Antibody Fv variants against a Streptomyces carrier domain-containing protein

The target, a Streptomyces carrier domain-containing protein or one domain of it: MTTHVDEARADLAAKVIRSLEVVLRKDLAEATAQTKLFEELGLDSTSVLELLMTLEDDHGIEIDPETLEPEHLETVGAVCAFIEASAGPGAAG

The starting Fv, numbered sequentially along each chain: VH: EVQLVQSGAEVKKPGSSVKVSCKASGGSFRLSPFSWVRQAPGQGLEWMGGIIPLFDAINYAQKFQGRVTITADESTSTAYMELSSLRSEDTAVYYCARIAYLSKQRAVSWGQGTLVTVSS VL: NFMLTQPHSVSESPGKTVTISCTRSSGSIGDFYVYWYQQRPGSAPTTVIYRDDQRPSGVPDRFSGSIDSSSNSASLTISGLKTEDEADYYCQSSGHSADHLVFGGGTKLTVL

Computed backbone of the complex, before any changes:
Amino acid sequence: MTTHVDEARADLAAKVIRSLEVVLRKDLAEATAQTKLFEELGLDSTSVLELLMTLEDDHGIEIDPETLEPEHLETVGAVCAFIEASAGPGAAG
Amino acid sequence: EVQLVQSGAEVKKPGSSVKVSCKASGGSFRLSPFSWVRQAPGQGLEWMGGIIPLFDAINYAQKFQGRVTITADESTSTAYMELSSLRSEDTAVYYCARIAYLSKQRAVSWGQGTLVTVSS
Amino acid sequence: NFMLTQPHSVSESPGKTVTISCTRSSGSIGDFYVYWYQQRPGSAPTTVIYRDDQRPSGVPDRFSGSIDSSSNSASLTISGLKTEDEADYYCQSSGHSADHLVFGGGTKLTVL
Repeated sequence: MTTHVDEARADLAAKVIRSLEVVLRKDLAEATAQTKLFEELGLDSTSVLELLMTLEDDHGIEIDPETLEPEHLETVGAVCAFIEASAGPGAAG
Repeated sequence: EVQLVQSGAEVKKPGSSVKVSCKASGGSFRLSPFSWVRQAPGQGLEWMGGIIPLFDAINYAQKFQGRVTITADESTSTAYMELSSLRSEDTAVYYCARIAYLSKQRAVSWGQGTLVTVSS
Repeated sequence: NFMLTQPHSVSESPGKTVTISCTRSSGSIGDFYVYWYQQRPGSAPTTVIYRDDQRPSGVPDRFSGSIDSSSNSASLTISGLKTEDEADYYCQSSGHSADHLVFGGGTKLTVL
């Protein structure tokens, strides 16, 4: 058995990928943590808001728009890392 | 309240440029996509392009590629659209439209429009 | 590129229901969100439906949007029609690349 951290990260990545599938309205069966949101998946500037809303609505993941930076949205893994860092001490759940 | 206030009407000569501003209030400016849409007299709505300020992520309609420049200034919460090499067929009302991030919902609002008249 | 086709005009009596269609020429209507805008003469557009079927705050519940995958179209339905609903109505949808937003040609609604 891998650690609970490894399972939590994999679970988070699945939620992010499912949210992207909802926003883009297509299957992302080949998506991984390394998948690039803009360059590979074609996420456009208006779809970012839909991604944030979908994460909140479907998975209870709240993102503070004032701490979000572009590098946090480069890959699926970057999104996961940002969400995990935001959930640390003092982050809203 | 989410509001968009655009700069005033302009009269331009063919071959010149125009830069229209769109000042936003309410919501998160950084995560709010801005679109520019024009409407020639008696015609429908035509999308020109858009930007998300945080990413400086800009998309242009193919028809305007090379003539339109869209920018945003976070310090003044203002989006801009500049159209160059103006022709008489560019005479239109130019609108900005914004999808504002408001917590768990989006609000879509339109500016009042800016009439640009191109005449010799 | 794709097109959104709307009827040029529709009319109906006060209190009745009208439906304005918006047909997508290529790609699936269900793969991209549809927006509806109302524009009264001399005024800027206002949004009456976003994300297929959602109403912004302040838009009456007699405005509704729907998607029909079999006809590859969206519809704006206005029930309990009022004279103040007389306006031009535009649908709008998108693709994921260079033709990000496309507007329909517009429909003039007359309330008789």

The site centred on a helical target surface, where hydrophobic V48, L49, L52 and M53 lay among acidic E50, E56 and D57. Target D44 preceded this stretch, and the P65–E69 loop adjoined it. Initially, heavy-chain L31, F55 and Y101 covered hydrophobic residues, heavy-chain R30 paired with target E69, and the light chain met target R25 and E50. All structures, and all verdicts on binding, were computed rather than measured.

1. The first variant combined heavy-chain Y101I with light-chain G30Q and R51W. Y101 had contacted target L49, L52, P65 and E56, the G30 backbone had hydrogen-bonded to target R25, and R51 had grazed target E50 and M53. Predicted binding was about the same, and the start remained the parent sequence. I101 and W51 both settled against target M53, perhaps offsetting the lost contacts.

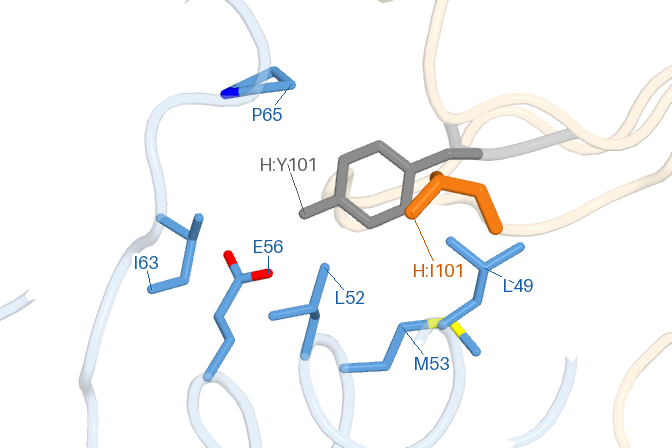
Heavy-chain Y101I near target L49, M53 and E56, with the old side chain gray, the new orange and target residues blue. Only one of the repeated predictions is pictured each time, with dashes for its possible hydrogen bonds; the description keeps to bonds found in a majority of the models.

2. Heavy-chain L31V, F55L and A57S came together. L31 had rested on target L52, P65 and L68, F55 on F38, V48, P70 and L73, and A57 had brushed S45. The modelled interface improved greatly, and this became the parent sequence. In a shifted pose, V31 kept target P65, L55 met S45 and S57 made no steady contact. Heavy-chain L102 reached target L52 and I63, and the light-chain A98 backbone bonded to target S45. Smaller side chains may have let the Fv reseat, though no mutation was isolated.

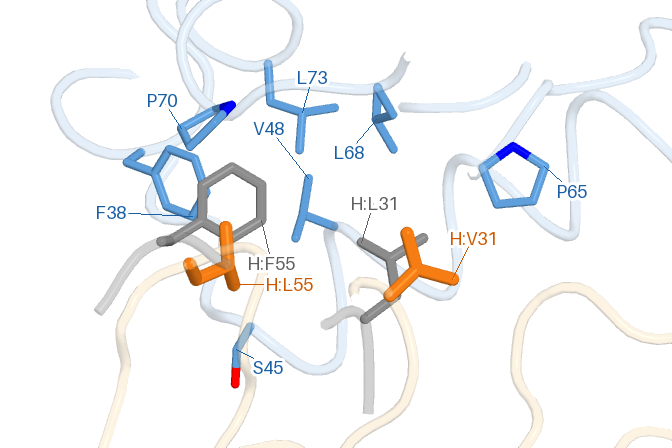
Heavy-chain F55L and L31V with target F38, S45, V48, P65 and P70.

3. Heavy-chain L54Y and Y101Q were joined by light-chain A98F. L54 had lain against target L68 and E69, Y101 against L49, E50 and M53, and the A98 backbone had bonded to S45 and T46. This was a far poorer predicted binder. It could not be placed reliably, so crowding by the new aromatic rings is only a possibility.

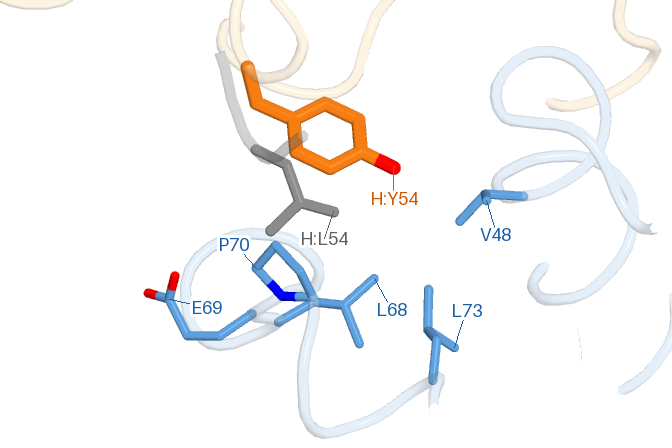
Heavy-chain L54Y beside target L68, E69 and P70.

4. Heavy-chain I52V shortened a residue that had only skimmed target S45. The variant scored about level and was not kept. The pose moved, bringing V52 onto target S45 and T46 while heavy-chain L102 left target L52 and I63. Gains and losses probably cancelled.

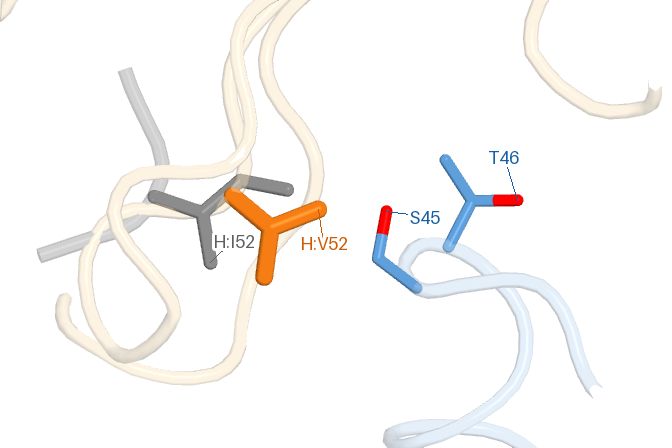
Heavy-chain I52V beside target S45 and T46.

5. This variant carried heavy-chain Y101F and R106G with light-chain S97E and A98D. Y101 had covered target L49, E50 and M53; R106 had touched M53 and formed salt bridges with E56 and D57; S97 and A98 had adjoined S45 and T46. The modelled interface deteriorated sharply. In the altered pose, F101 grazed target L49 and M53, and the other new residues lacked steady contacts. Removing a positive charge while adding negative ones plausibly suited this acidic surface badly.

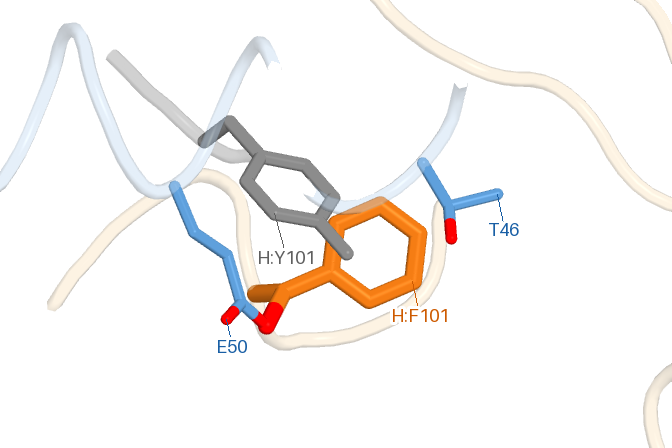
Heavy-chain Y101F near target T46 and E50, with the old binder laid onto the new pose.

6. Heavy-chain L54H accompanied light-chain Y33W, R51H and A98T. On the target, L54 had contacted L68 and E69, Y33 had touched E50, R51 had met M53 and paired with D57, and A98 had bonded to S45 and T46. The set was predicted to weaken binding greatly. No dependable pose emerged, leaving the loss of leucine packing or of the salt bridge as untested explanations.

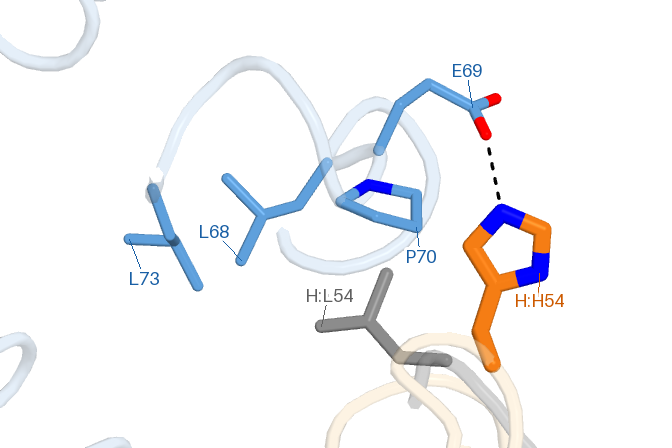
Heavy-chain L54H with target L68, E69, P70 and L73.

7. Heavy-chain R30K and L54E were combined with light-chain S97N and A98Y. R30 had held the target L68 backbone and E69 carboxylate, L54 had leaned on the same residues, and the light-chain pair had faced target S45 and T46. The variant was far inferior by the score, and its placement was uncertain. A glutamate beside target E69 may have been repelled.

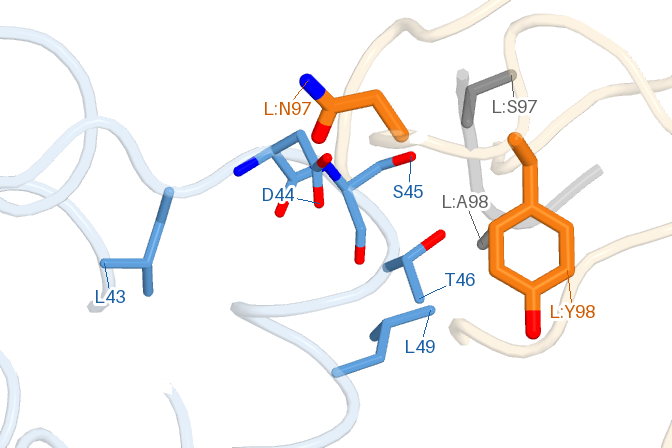
Light-chain A98Y and S97N near target D44, S45 and T46, with the variant laid onto the earlier pose.

8. Heavy-chain A107S came with light-chain H96D, S97T and A98S. A107 had no steady contact, H96 had grazed target D44, and S97 and A98 had bordered target S45 and T46. The result was a poorer predicted binder, even though S98 hydrogen-bonded to target D44, T46 and S47. Those gains do not explain the outcome; repulsion between D96 and target D44 might have outweighed them.

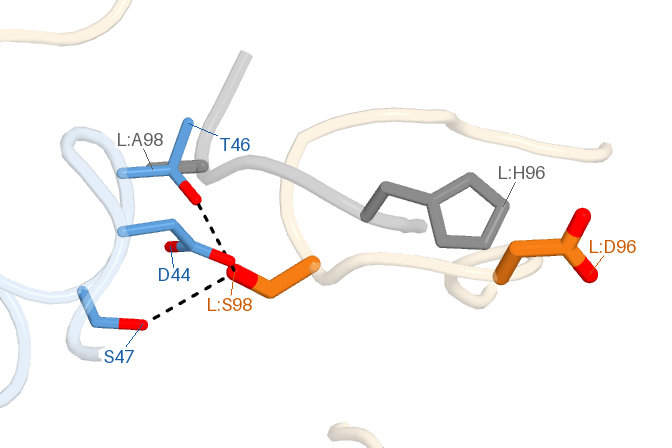
Light-chain A98S and H96D near target D44, T46 and S47, with the old binder laid onto the new pose.

9. Heavy-chain L54G removed the side chain lying against target L68 and E69. This alone was predicted to weaken binding severely, and no reliable pose remained. The leucine probably anchored the Fv on the target loop, although glycine could also have loosened CDR-H2. The tyrosine, histidine and glutamate variants were consistent with a need for aliphatic packing here.

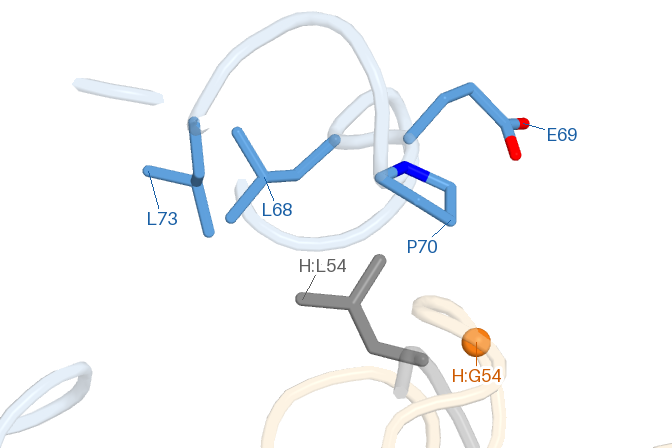
Heavy-chain L54G with target L68, E69, P70 and L73.

10. Heavy-chain L102M replaced a leucine nestled against target L52 and I63. The modelled interface deteriorated. M102 found no steady partner, the pose shifted, and light-chain A98 lost its bond to target S45. Flexible methionine may have filled this spot less well than branched leucine.

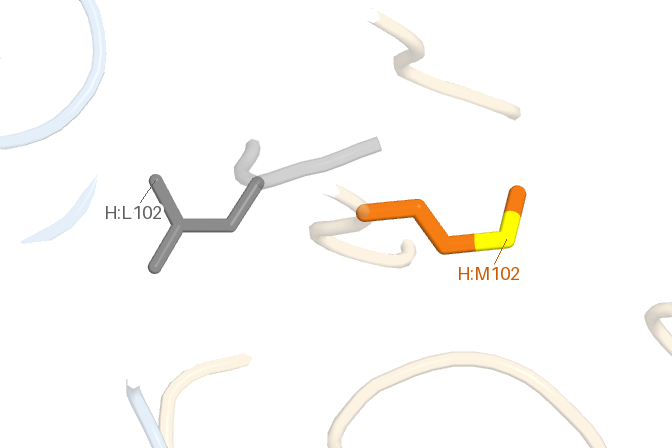
Heavy-chain L102M, with the old binder laid onto the new pose and no target residue near enough to draw.

11. Heavy-chain R106H changed the arginine that had touched target M53 and paired with E56 and D57. The variant was inferior by the score. H106 kept the M53 contact in a shifted pose but formed no salt bridges. Histidine is shorter and mostly neutral, so reach and charge were probably what mattered.

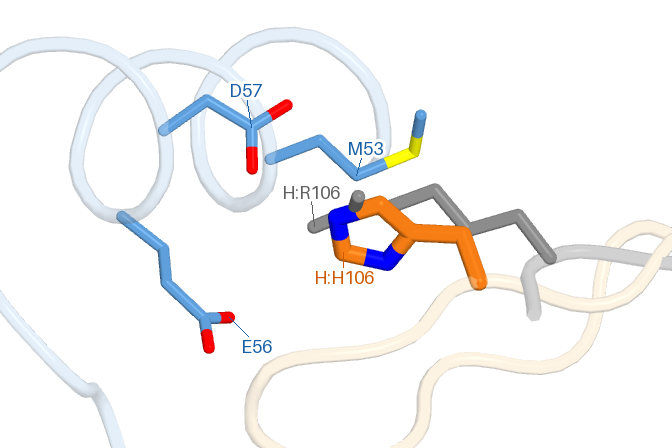
Heavy-chain R106H beside target M53, E56 and D57.

12. Heavy-chain I52V and S103H were paired with light-chain S97T and A98N. I52 had skimmed target S45, S103 had no steady contact, S97 had brushed target S45 and T46, and A98 had bonded to both. The combination was predicted to strengthen binding and became the parent sequence. The Fv shifted, V52 met target S45 and T46, and N98 hydrogen-bonded to target D44 and S47, while H103 and T97 made little or no contact. I52V alone had been neutral, so the gain presumably needed one or more of its companions.

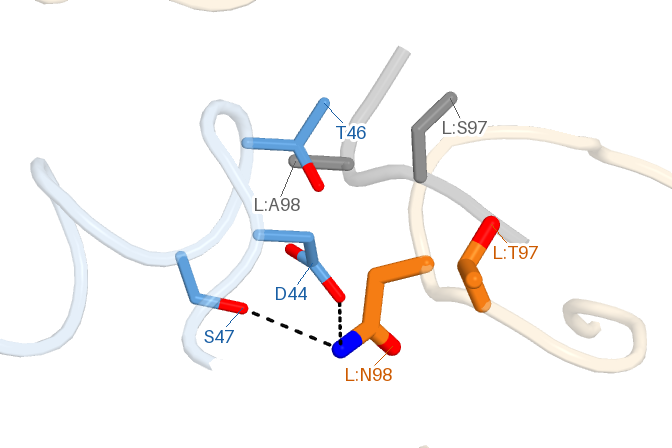
Light-chain A98N and S97T near target D44, T46 and S47, with the old binder laid onto the new pose.

13. Heavy-chain S28A, S32D and Y101W followed. S28 had touched target P65 and hydrogen-bonded to E66, S32 had grazed L49, and Y101 had by now rested on M53 and bonded to E56 and D57. This was a poorer predicted binder. W101 spread over target L49, L52, M53 and P65, but the hydrogen bonds from positions 28 and 101 disappeared. The lost E66 bond, or an aspartate beside hydrophobic target L49, may have been responsible.

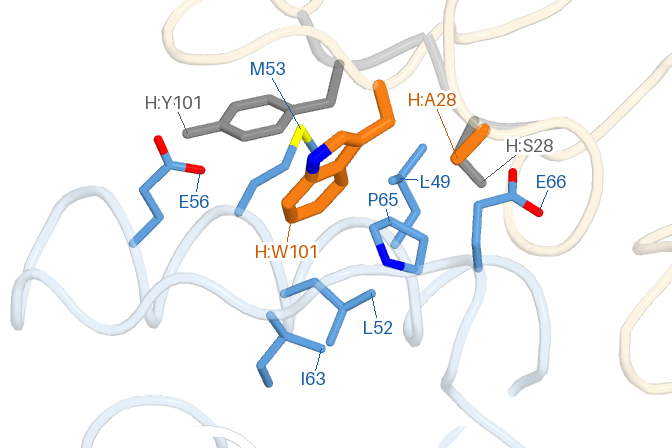
Heavy-chain Y101W and S28A with target L49, M53, E56, P65 and E66.

14. Heavy-chain P33R replaced a proline seated on target T46 and L49. The modelled interface improved, and the mutation entered the parent sequence. R33 only brushed those residues, so its own contacts do not explain the gain. Elsewhere, heavy-chain L55 reached target V48, and light-chain T97 and N98 closed onto target D44 and T46. Positive charge near an acidic target, or a backbone freed from proline, may have helped.

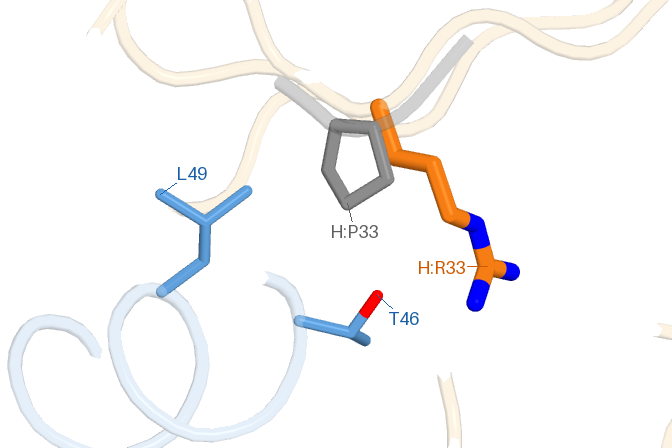
Heavy-chain P33R beside target T46 and L49.

15. Heavy-chain H103R altered a residue whose backbone had bonded to target E56. Predicted binding was essentially unchanged, and histidine stayed. R103 kept that bond, engaged E56 further and formed a salt bridge with target D57. The cost of desolvating and ordering an arginine may have offset these additions.

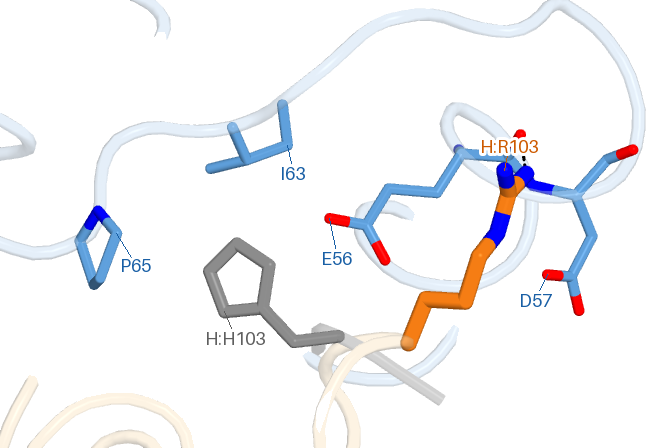
Heavy-chain H103R near target E56 and D57.

16. Heavy-chain R30K, Y101M and H103Y were made together. R30 had engaged target P65, L68 and E69, Y101 had covered L49, E50 and M53, and H103 had bonded to E56. The score was comparable, so the parent sequence stood. K30 preserved the L68 bond and E69 salt bridge, M101 lay on target L52 and M53, and Y103 had no steady partner. Retaining charge at 30 and hydrophobic contact at 101 apparently sufficed.

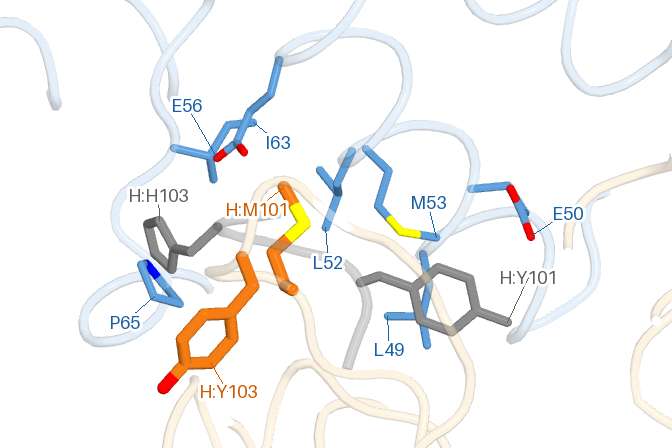
Heavy-chain Y101M and H103Y with target L49, L52, M53 and E56.

17. Heavy-chain R33K and H103A accompanied light-chain T97S and N98A. R33 had brushed target T46 and L49, H103 had bonded to E56, T97 had touched D44, and N98 had bonded to D44, T46 and S47. The modelled interface held about level, and the variant was not kept. K33 hydrogen-bonded to target T46 and S97 to D44, while A98 retained backbone bonds to both. The asparagine side chain therefore seemed dispensable in this setting.

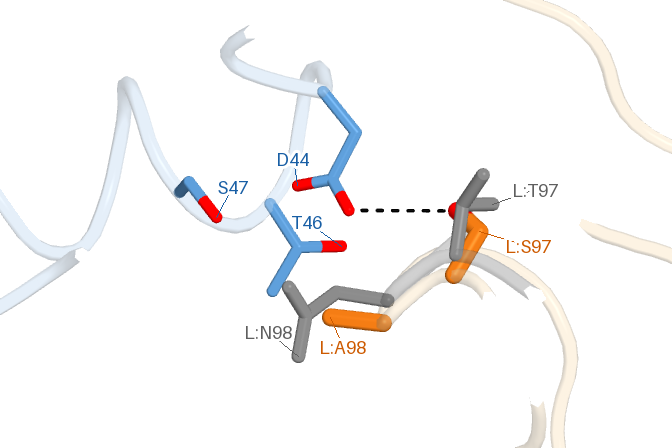
Light-chain N98A and T97S near target D44, T46 and S47.

The best design overall was variant 14, a far better predicted binder than the start, with a confidently modelled interface. It carried heavy-chain L31V, P33R, I52V, F55L, A57S and S103H, plus light-chain S97T and A98N.

Its sequence: VH: EVQLVQSGAEVKKPGSSVKVSCKASGGSFRVSRFSWVRQAPGQGLEWMGGIVPLLDSINYAQKFQGRVTITADESTSTAYMELSSLRSEDTAVYYCARIAYLHKQRAVSWGQGTLVTVSS VL: NFMLTQPHSVSESPGKTVTISCTRSSGSIGDFYVYWYQQRPGSAPTTVIYRDDQRPSGVPDRFSGSIDSSSNSASLTISGLKTEDEADYYCQSSGHTNDHLVFGGGTKLTVL

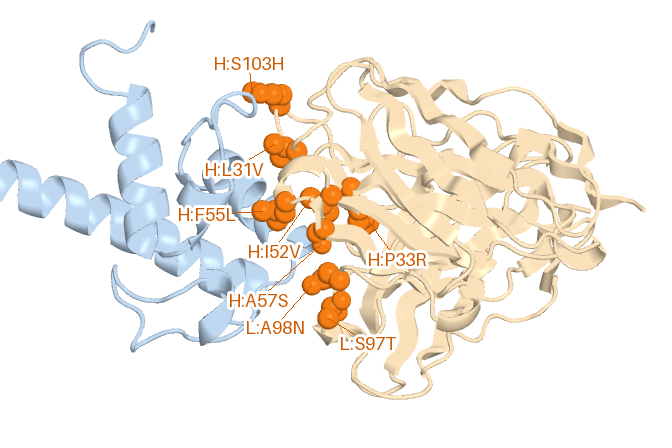
The whole final complex, with the target pale blue, the binder pale orange and side chains that differ from the start as orange spheres.

For this target, the predictions favored compact hydrophobic contacts bordered by positive charge. On the heavy chain, that meant L54 against target L68, V31 and L102 against P65, L55 against S45, V48 and P70, and a hydrophobic residue such as tyrosine or methionine at 101 over M53. They also favored heavy-chain R106 facing target D57, arginine or lysine at 30 facing E69, and either basic residue at 33, whereas 103 was permissive. Light-chain 98 suited asparagine or alanine, with its backbone bonded to target D44 and T46. The clearest changes to avoid were heavy-chain L54G, L102M and R106H. Added acidic residues and aromatics at light-chain 98 also appeared only in poorer predicted binders, although always alongside other mutations.